Scientist: An arginine in a loop near the target's C-terminus stands out at this site, because two of our nanobody's own arginines lie close to it. The target is a YhbY family RNA-binding protein from Erysipelotrichia.

Its sequence is: MLSNKDRQELFALSNKLKIRYIIGKDNLSAKVFEMLDKALTANELIKVSINKHAEGEVEFFAKSISEKLGCFLIKIVGRTIVLYRQSPKRKVK

The starting nanobody is: EVQLVESGGGLVQTGDSLRLSCAASGSVISISRPAWFRQAPGKQRELVARVISDDTIYYADFAKVRFTISRDTAKQTVYLQMSSLRPEDTAVYYCAVRVAQFEYWGQGTQVTVSS

Backbone model:
Amino acid sequence: MLSNKDRQELFALSNKLKIRYIIGKDNLSAKVFEMLDKALTANELIKVSINKHAEGEVEFFAKSISEKLGCFLIKIVGRTIVLYRQSPKRKVK
Amino acid sequence: EVQLVESGGGLVQTGDSLRLSCAASGSVISISRPAWFRQAPGKQRELVARVISDDTIYYADFAKVRFTISRDTAKQTVYLQMSSLRPEDTAVYYCAVRVAQFEYWGQGTQVTVSS
Repeated sequence: MLSNKDRQELFALSNKLKIRYIIGKDNLSAKVFEMLDKALTANELIKVSINKHAEGEVEFFAKSISEKLGCFLIKIVGRTIVLYRQSPKRKVK
Repeated sequence: EVQLVESGGGLVQTGDSLRLSCAASGSVISISRPAWFRQAPGKQRELVARVISDDTIYYADFAKVRFTISRDTAKQTVYLQMSSLRPEDTAVYYCAVRVAQFEYWGQGTQVTVSS
């Protein structure tokens, strides 16, 4: 379980992220879930933007992704969501 | 910005124990994966121990029996308990903390083990 302080620290770190994943007309297809699952495994902290071609409110996507992939919703800013999931198998160099 | 400060190094005798500390600024230890590295003169930096998950810790072969990594989230501190120290443990010890894809390093603390 993440504390509010943990969430605040993760959100601050998310502002340093250079890559943002995009959900568009494909909505939450199996391929989109697979892409996000791999992104969370590799990076643990990701940004996902819901563009105008996606059907639904950003809150719907945030809830659906967090429930399906077992990740934490850190913050919603406009139509961008910040997600976090620890990846114990991630290598550290 | 997260900053790490190691302490607890020094000169000790073969067979002694020593506890290294690594204090983190900010409240990041609970969401982090801390590690200790060491670098002896003229050698490459090597991993000593790494917290991989809440239940899983990796130790290098030389450290498996003699060293223990731990953390105290209330104090925002990571520890390396070293026992049965040997001259070959002489090195600068570095704390590293990974939060998501970001990694932070301390300045290092010298440990010298005399015969």

Colleague: That is target Arg90, numbering each chain sequentially rather than by an antibody scheme. All structures and outcomes here are computed predictions, not measurements. Each trial mutates the best binder so far, the reference, and is compared with it.

Scientist: In CDR3, binder Gln101 rests against target Leu17 and Asn43 and hydrogen-bonds to the Leu45 backbone. Which way, if any, would Q101W move binding?

Colleague: Sharply downward, in the prediction. No reliable pose emerges; tryptophan may be too bulky to reach that backbone as glutamine does.

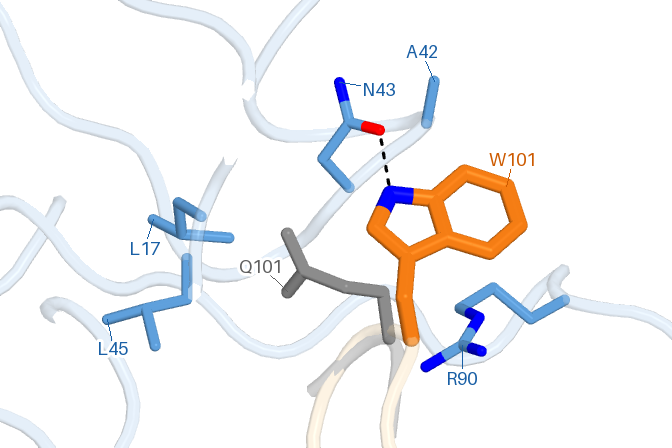
Q101W, with the old side chain gray, the new one orange, and target Leu17, Asn43, Leu45 and Arg90 blue. Throughout, dashed lines are the polar contacts of just the one model drawn; the description keeps to bonds found in a majority of the models.

Scientist: Binder Ser32 in CDR1 has no lasting contact, and Val99 in CDR3 touches target Leu13. True or false: S32A+V99I would cost binding.

Colleague: False; predicted binding improves, and this becomes the reference. Ala32 makes no stable contact, while Ile99 still meets target Leu13. Isoleucine may cover that helix residue better, but neither mutation is isolated.

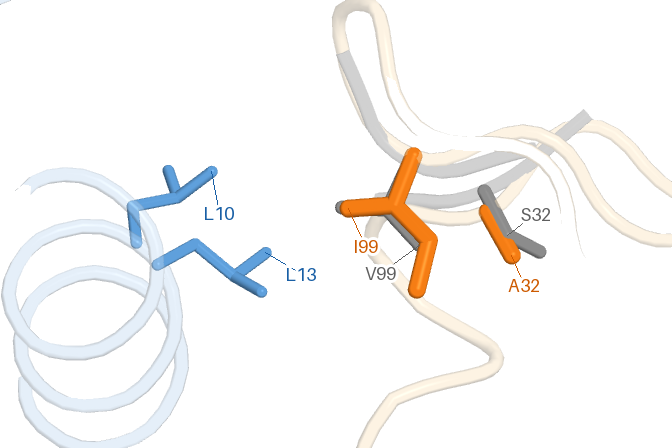
S32A+V99I with target Leu10 and Leu13.

Scientist: Binder Ser30 hydrogen-bonds to target Asp6, Ser53 in CDR2 now lacks a steady partner, and Ala100 meets target Leu45. Does S30R+S53N+A100F enhance binding?

Colleague: No, predicted binding falls greatly, with no dependable pose. Losing the hydrogen bond or crowding the target's Leu45 strand could be responsible.

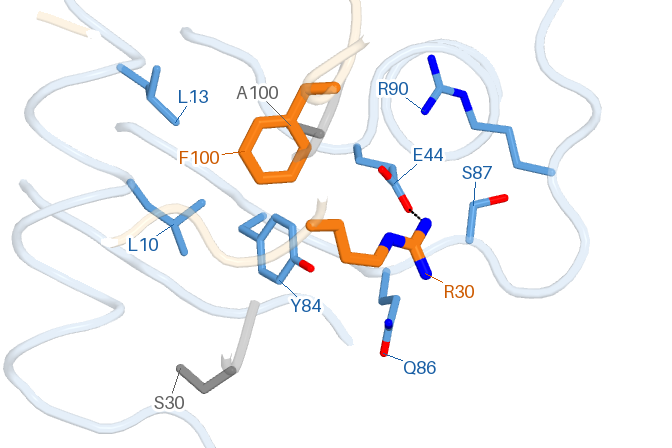
S30R+A100F with target Leu10, Leu13, Glu44, Tyr84 and Gln86.

Scientist: Binder Arg98 in CDR3 sits near target Arg90 and hydrogen-bonds to the Lys91 backbone. How does R98I rank against the reference?

Colleague: The variant is predicted to bind more strongly and takes over as the reference. Ile98 lies against target Arg90, Lys91 and Val92. It probably relieves charge repulsion while covering the nonpolar parts of those side chains.

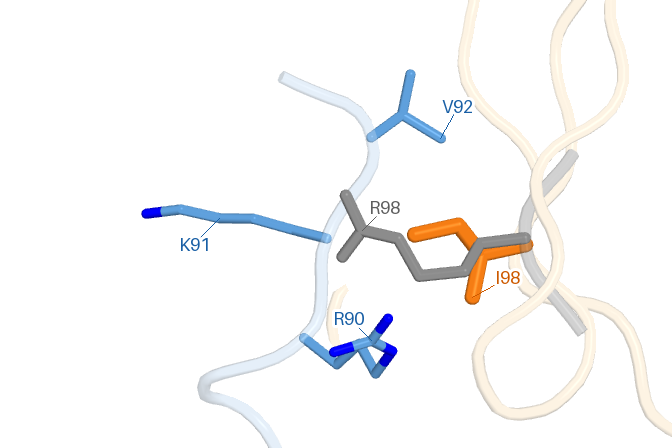
R98I with target Arg90, Lys91 and Val92.

Scientist: Back to binder Ser30 and its hydrogen bond with target Asp6. In what direction would S30A move binding?

Colleague: Downward, as modelled. Ala30 only grazes target Asp6. Since alanine is serine without the hydroxyl, that hydrogen bond probably matters.

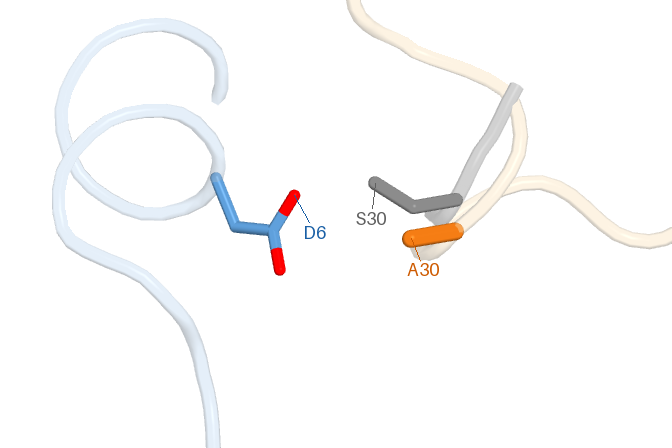
S30A with target Asp6.

Scientist: Would S30L, replacing the same partner of target Asp6, cost binding?

Colleague: Yes, a large loss is predicted. Leu30 hardly reaches target Met1 and Asp6, so nonpolar bulk seems a poor substitute for a hydroxyl beside a carboxylate.

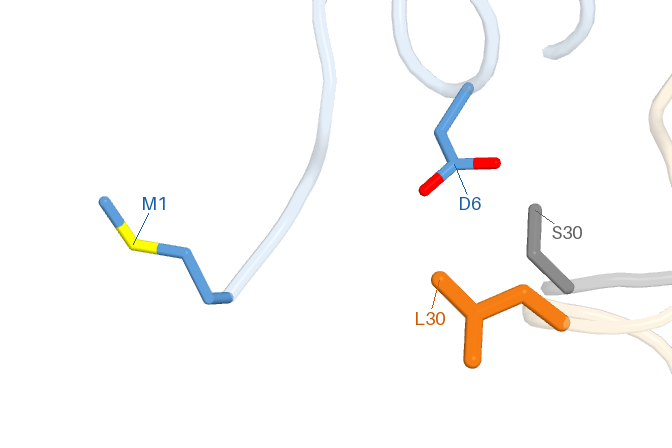
S30L with target Met1 and Asp6.

Scientist: Binder Ser27 in CDR1 leans on target Lys5. Does S27G enhance binding?

Colleague: No, it reduces predicted binding. Gly27 only brushes target Lys5 and Glu9. Removing the side chain probably sacrifices packing and may loosen the loop.

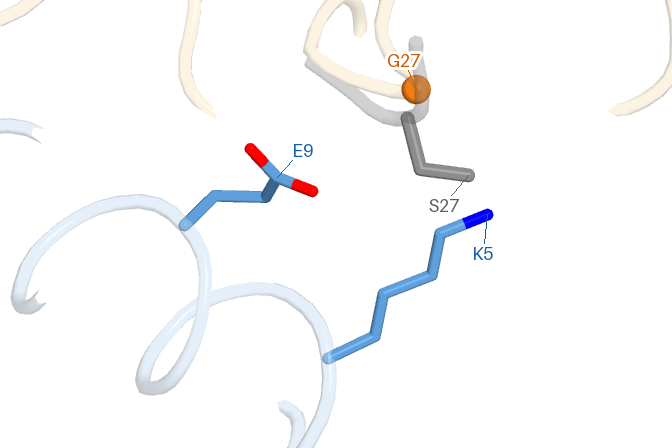
S27G with target Lys5 and Glu9.

Scientist: Binder Asp54 in CDR2 has no stable contact, and Glu103 in CDR3 touches target Val92. Which binds more strongly, D54E+E103D or the reference?

Colleague: Neither; the predictions look about equivalent, so the reference stays. Glu54 finds no partner. Asp103 keeps target Val92, adding a salt bridge to Arg90 and a hydrogen bond to the Lys93 backbone. Hydrogen bonds lost from binder Arg33, Arg50 and Gln101 may offset those gains.

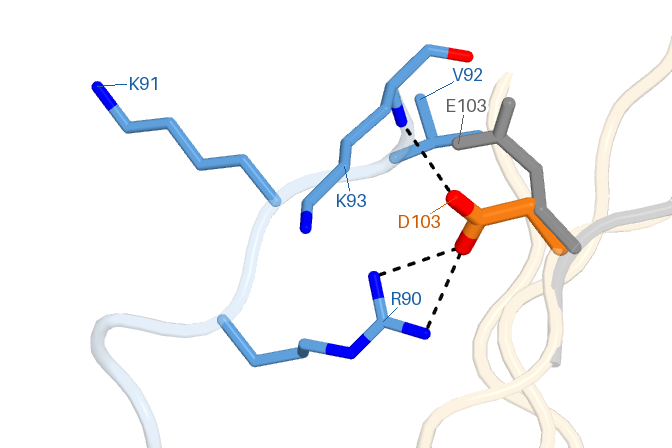
E103D with target Arg90, Lys91, Val92 and Lys93.

Scientist: Binder Ser27, Ala96 and Ile99 touch target Lys5, Val92 and Leu13, respectively. Where would S27E+A96L+I99F take binding?

Colleague: Far downward, by prediction, and the pose is uncertain. All three side chains grow, so crowding is plausible, but I can't single one out.

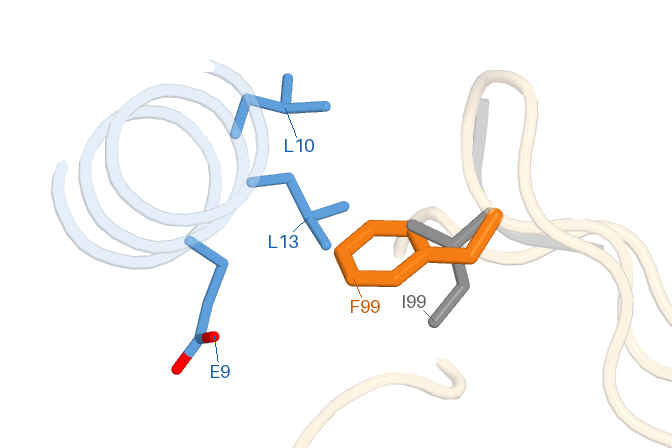
I99F with target Glu9, Leu10 and Leu13.

Scientist: Binder Ser27 meets target Lys5, while Tyr104 in CDR3 skims target Leu13 and Lys16. True or false: S27L+Y104H would cost binding.

Colleague: True, much predicted binding is lost. Leu27 leaves target Lys5 and just grazes Glu9, and binder His104 holds no steady contact. Either change could loosen the fit against this helix.

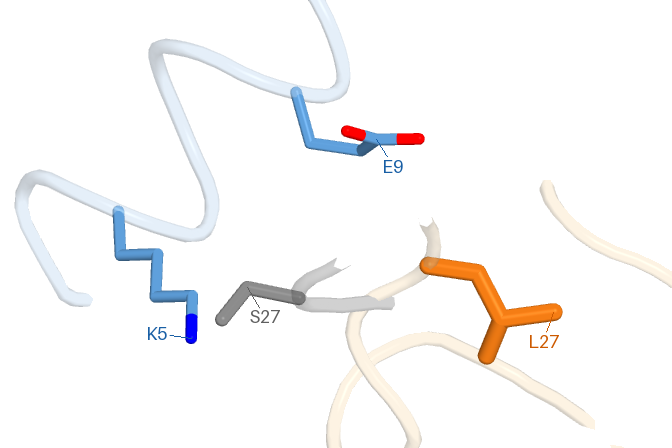
S27L with target Lys5 and Glu9.

Scientist: Binder Ile98 covers target Arg90 through Val92, and Gln101 now hydrogen-bonds to the target's Asn43 and Leu45 backbones and contacts Arg90. Does I98R+Q101F enhance binding?

Colleague: No, expected binding drops steeply, without a trustworthy pose. Restoring a positive charge and removing the glutamine amide probably both hurt.

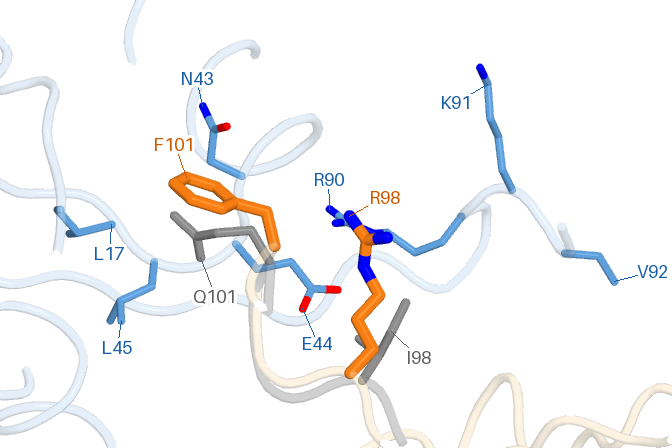
I98R+Q101F with target Asn43, Leu45, Arg90, Lys91 and Val92.

Scientist: Q101H alone puts a polar ring by those target Asn43 and Leu45 backbones. How does it rank?

Colleague: The reference is predicted to bind far more strongly, and the variant has no settled pose. Taken with the tryptophan and phenylalanine variants, this suggests that rings cannot match glutamine's flexible reach and hydrogen-bond geometry.

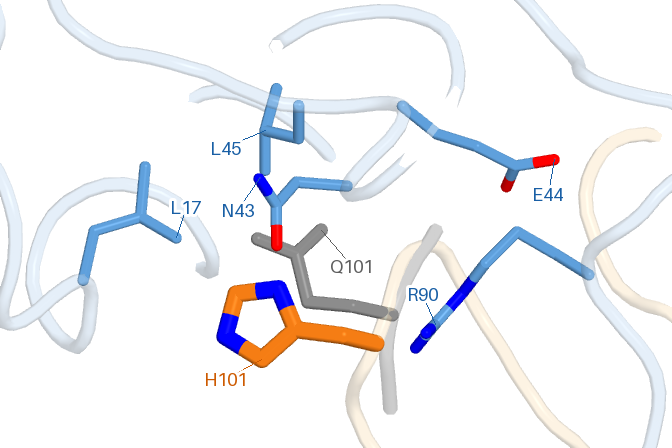
Q101H with target Leu17, Asn43, Glu44, Leu45 and Arg90.

Scientist: Binder Arg33 in CDR1 forms a salt bridge with target Glu44, touches Gln86 and hydrogen-bonds to the Ser87 and Arg90 backbones. Binder Ala100 nestles against target Leu45 and Tyr84. Which way would R33Y+A100I move binding?

Colleague: Steeply downward in the prediction, with no convincing pose. Tyrosine cannot form the salt bridge, and isoleucine may overfill alanine's space; either could explain it.

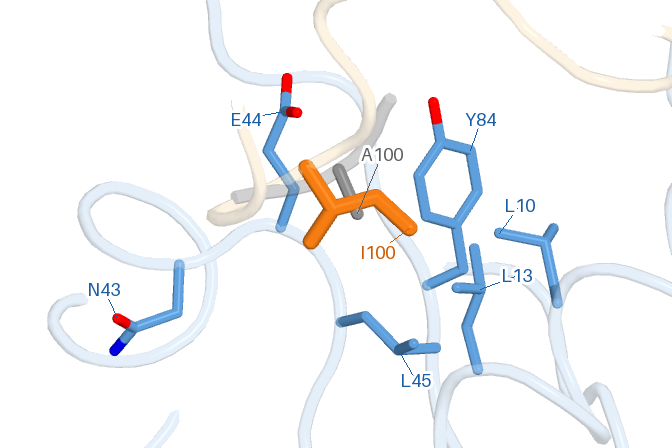
A100I with target Leu10, Leu13, Leu45 and Tyr84.

Scientist: Binder Ser27 touches target Lys5, Ile98 covers target Arg90 through Val92, and Glu103 meets target Val92. Would S27Q+I98M+E103D cost binding?

Colleague: No, it gains predicted binding and becomes the reference. Gln27 and Met98 keep their predecessors' partners. Asp103 again retains target Val92 and adds the Arg90 salt bridge and Lys93 backbone hydrogen bond. Charge pairing and a flexible methionine may suit this loop, but E103D brings no net gain alongside D54E, so no single mutation earns the credit.

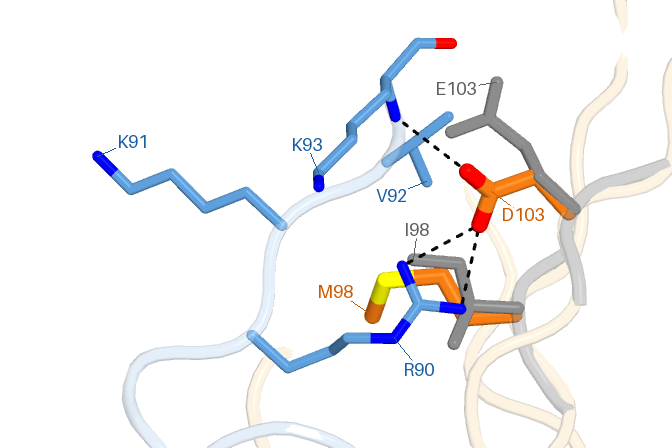
I98M+E103D with target Arg90, Lys91, Val92 and Lys93.

Scientist: Binder Arg33 and Asp103 pair with target Glu44 and Arg90, respectively, and Ile99 sits on target Leu13. Does R33W+I99A+D103K enhance binding?

Colleague: No, computed binding is much weaker. Trp33 hydrogen-bonds to target Glu44 and touches Gln86, Ala99 scarcely reaches target Leu13, and Lys103 has no stable partner. Losing both salt bridges and nonpolar packing probably adds up.

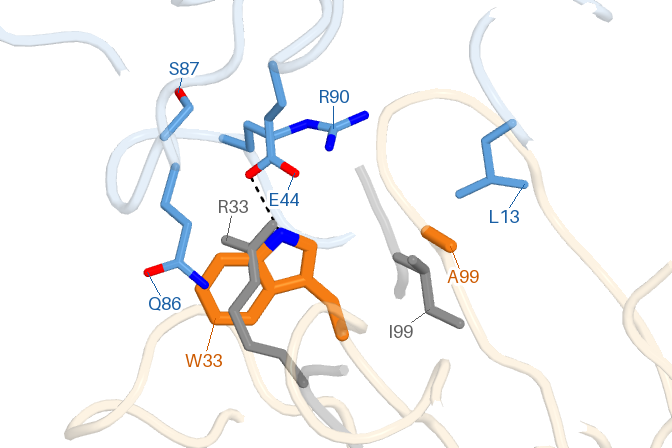
R33W+I99A with target Leu13, Glu44, Gln86, Ser87 and Arg90.

Scientist: Binder Ser30 bonds to target Asp6, Arg33 pairs with target Glu44, and Ala100 meets target Leu45, Tyr84 and Arg90. Which is stronger, S30D+R33E+A100I or the reference?

Colleague: The reference, by a wide predicted margin. The variant cannot be placed confidently. Both new carboxylates would face acidic target residues, suggesting repulsion, and isoleucine may again be too large.

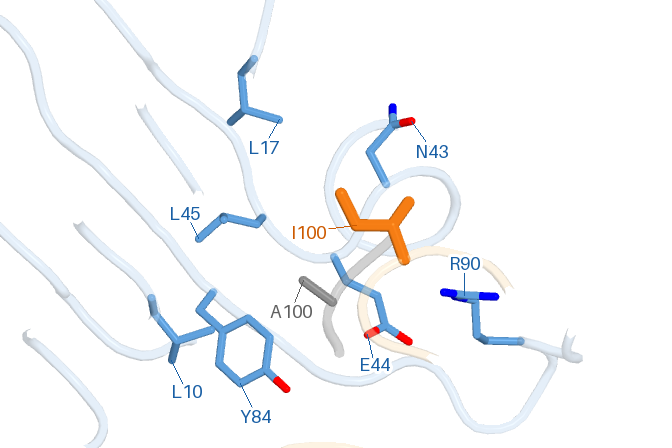
A100I, with the variant laid onto the earlier design's pose, beside target Leu10, Leu45, Tyr84 and Arg90.

Scientist: Binder Ile31 lies on target Asp6 and Leu10. Binder Arg50 in CDR2 hydrogen-bonds to the target's Arg90 backbone and touches the like-charged Lys91, while binder Tyr104 skims target Leu13 and Lys16. Where would I31A+R50Q+Y104E move binding?

Colleague: Far downward, as computed. Ala31 trades its packing for a backbone hydrogen bond to target Gln86, Gln50 keeps only the bond to target Arg90, and Glu104 has no lasting contact. Binder Glu1 also loses its salt bridge with target Lys16. A weaker hold on the helix is plausible, though the causes aren't separable.

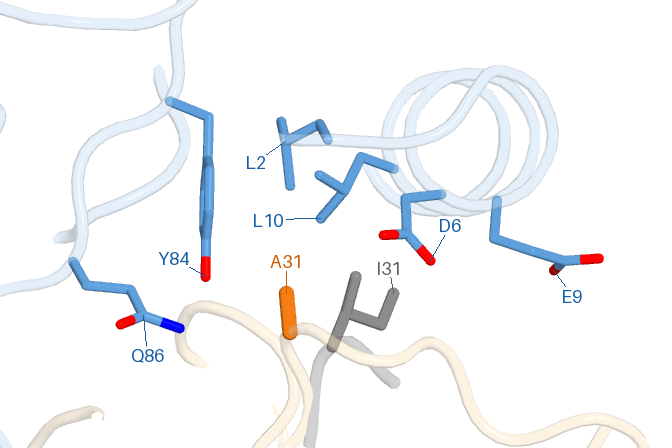
I31A with target Asp6, Leu10, Tyr84 and Gln86.

Scientist: Binder Ile99 rests on target Leu13. True or false: I99L would cost binding.

Colleague: True, and the predicted loss is large. Leu99 still touches target Leu13, so that contact doesn't explain it. Elsewhere, binder Ala100 loses target Tyr84, and binder Arg50 loses its bond to target Arg90. Perhaps branching next to the backbone, which valine and isoleucine share, helps position CDR3.

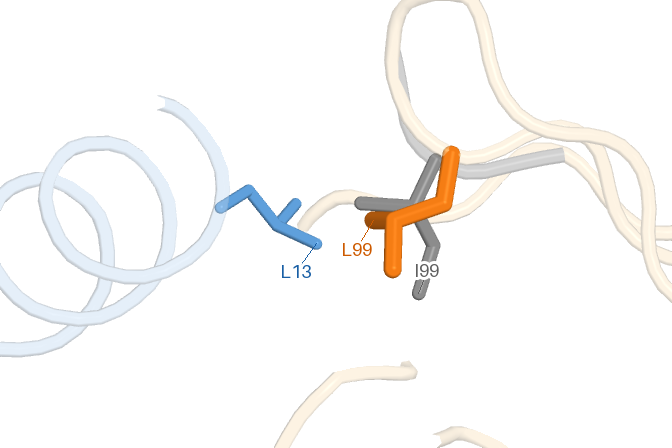
I99L with target Leu13.

Scientist: Which design is best overall?

Colleague: The one carrying S27Q+S32A+R98M+V99I+E103D. It is predicted to bind far better than the start, with a confidently modelled interface.

Its sequence is: EVQLVESGGGLVQTGDSLRLSCAASGQVISIARPAWFRQAPGKQRELVARVISDDTIYYADFAKVRFTISRDTAKQTVYLQMSSLRPEDTAVYYCAVMIAQFDYWGQGTQVTVSS

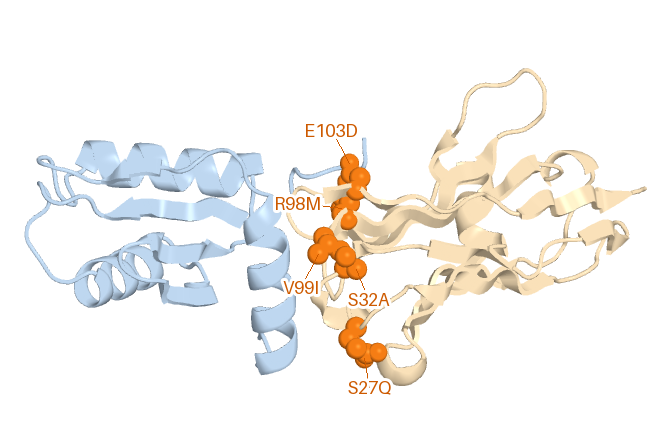
The final complex, with the target pale blue, the binder pale orange and side chains that differ from the start as orange spheres.

Scientist: So what does this target want from a binder?

Colleague: Along the target's Arg90 to Lys93 loop, the predictions favor a nonpolar isoleucine or methionine over arginine at binder position 98. Binder Asp103 supplies a complementary charge there, though its own benefit is unproven.

On the target's helix, they favor binder Ser30's hydroxyl facing target Asp6, and a beta-branched residue like Ile99 against target Leu13. The best design also keeps nonpolar Ile31 on target Leu10, and Phe102 on target Leu13, Lys16 and Leu17. Serine or glutamine at binder position 27 maintains contact with target Lys5.

Around target Asn43 to Leu45, they favor binder Gln101's amide for backbone hydrogen bonds and, judging only from combined mutations, a small Ala100 and a positive Arg33.

The predictions argue against rings at binder position 101, leucine at 99, glycine at 27 and losing the hydroxyl at 30. Less directly, they discourage bulk at 100 and acidic side chains facing target Asp6 or Glu44.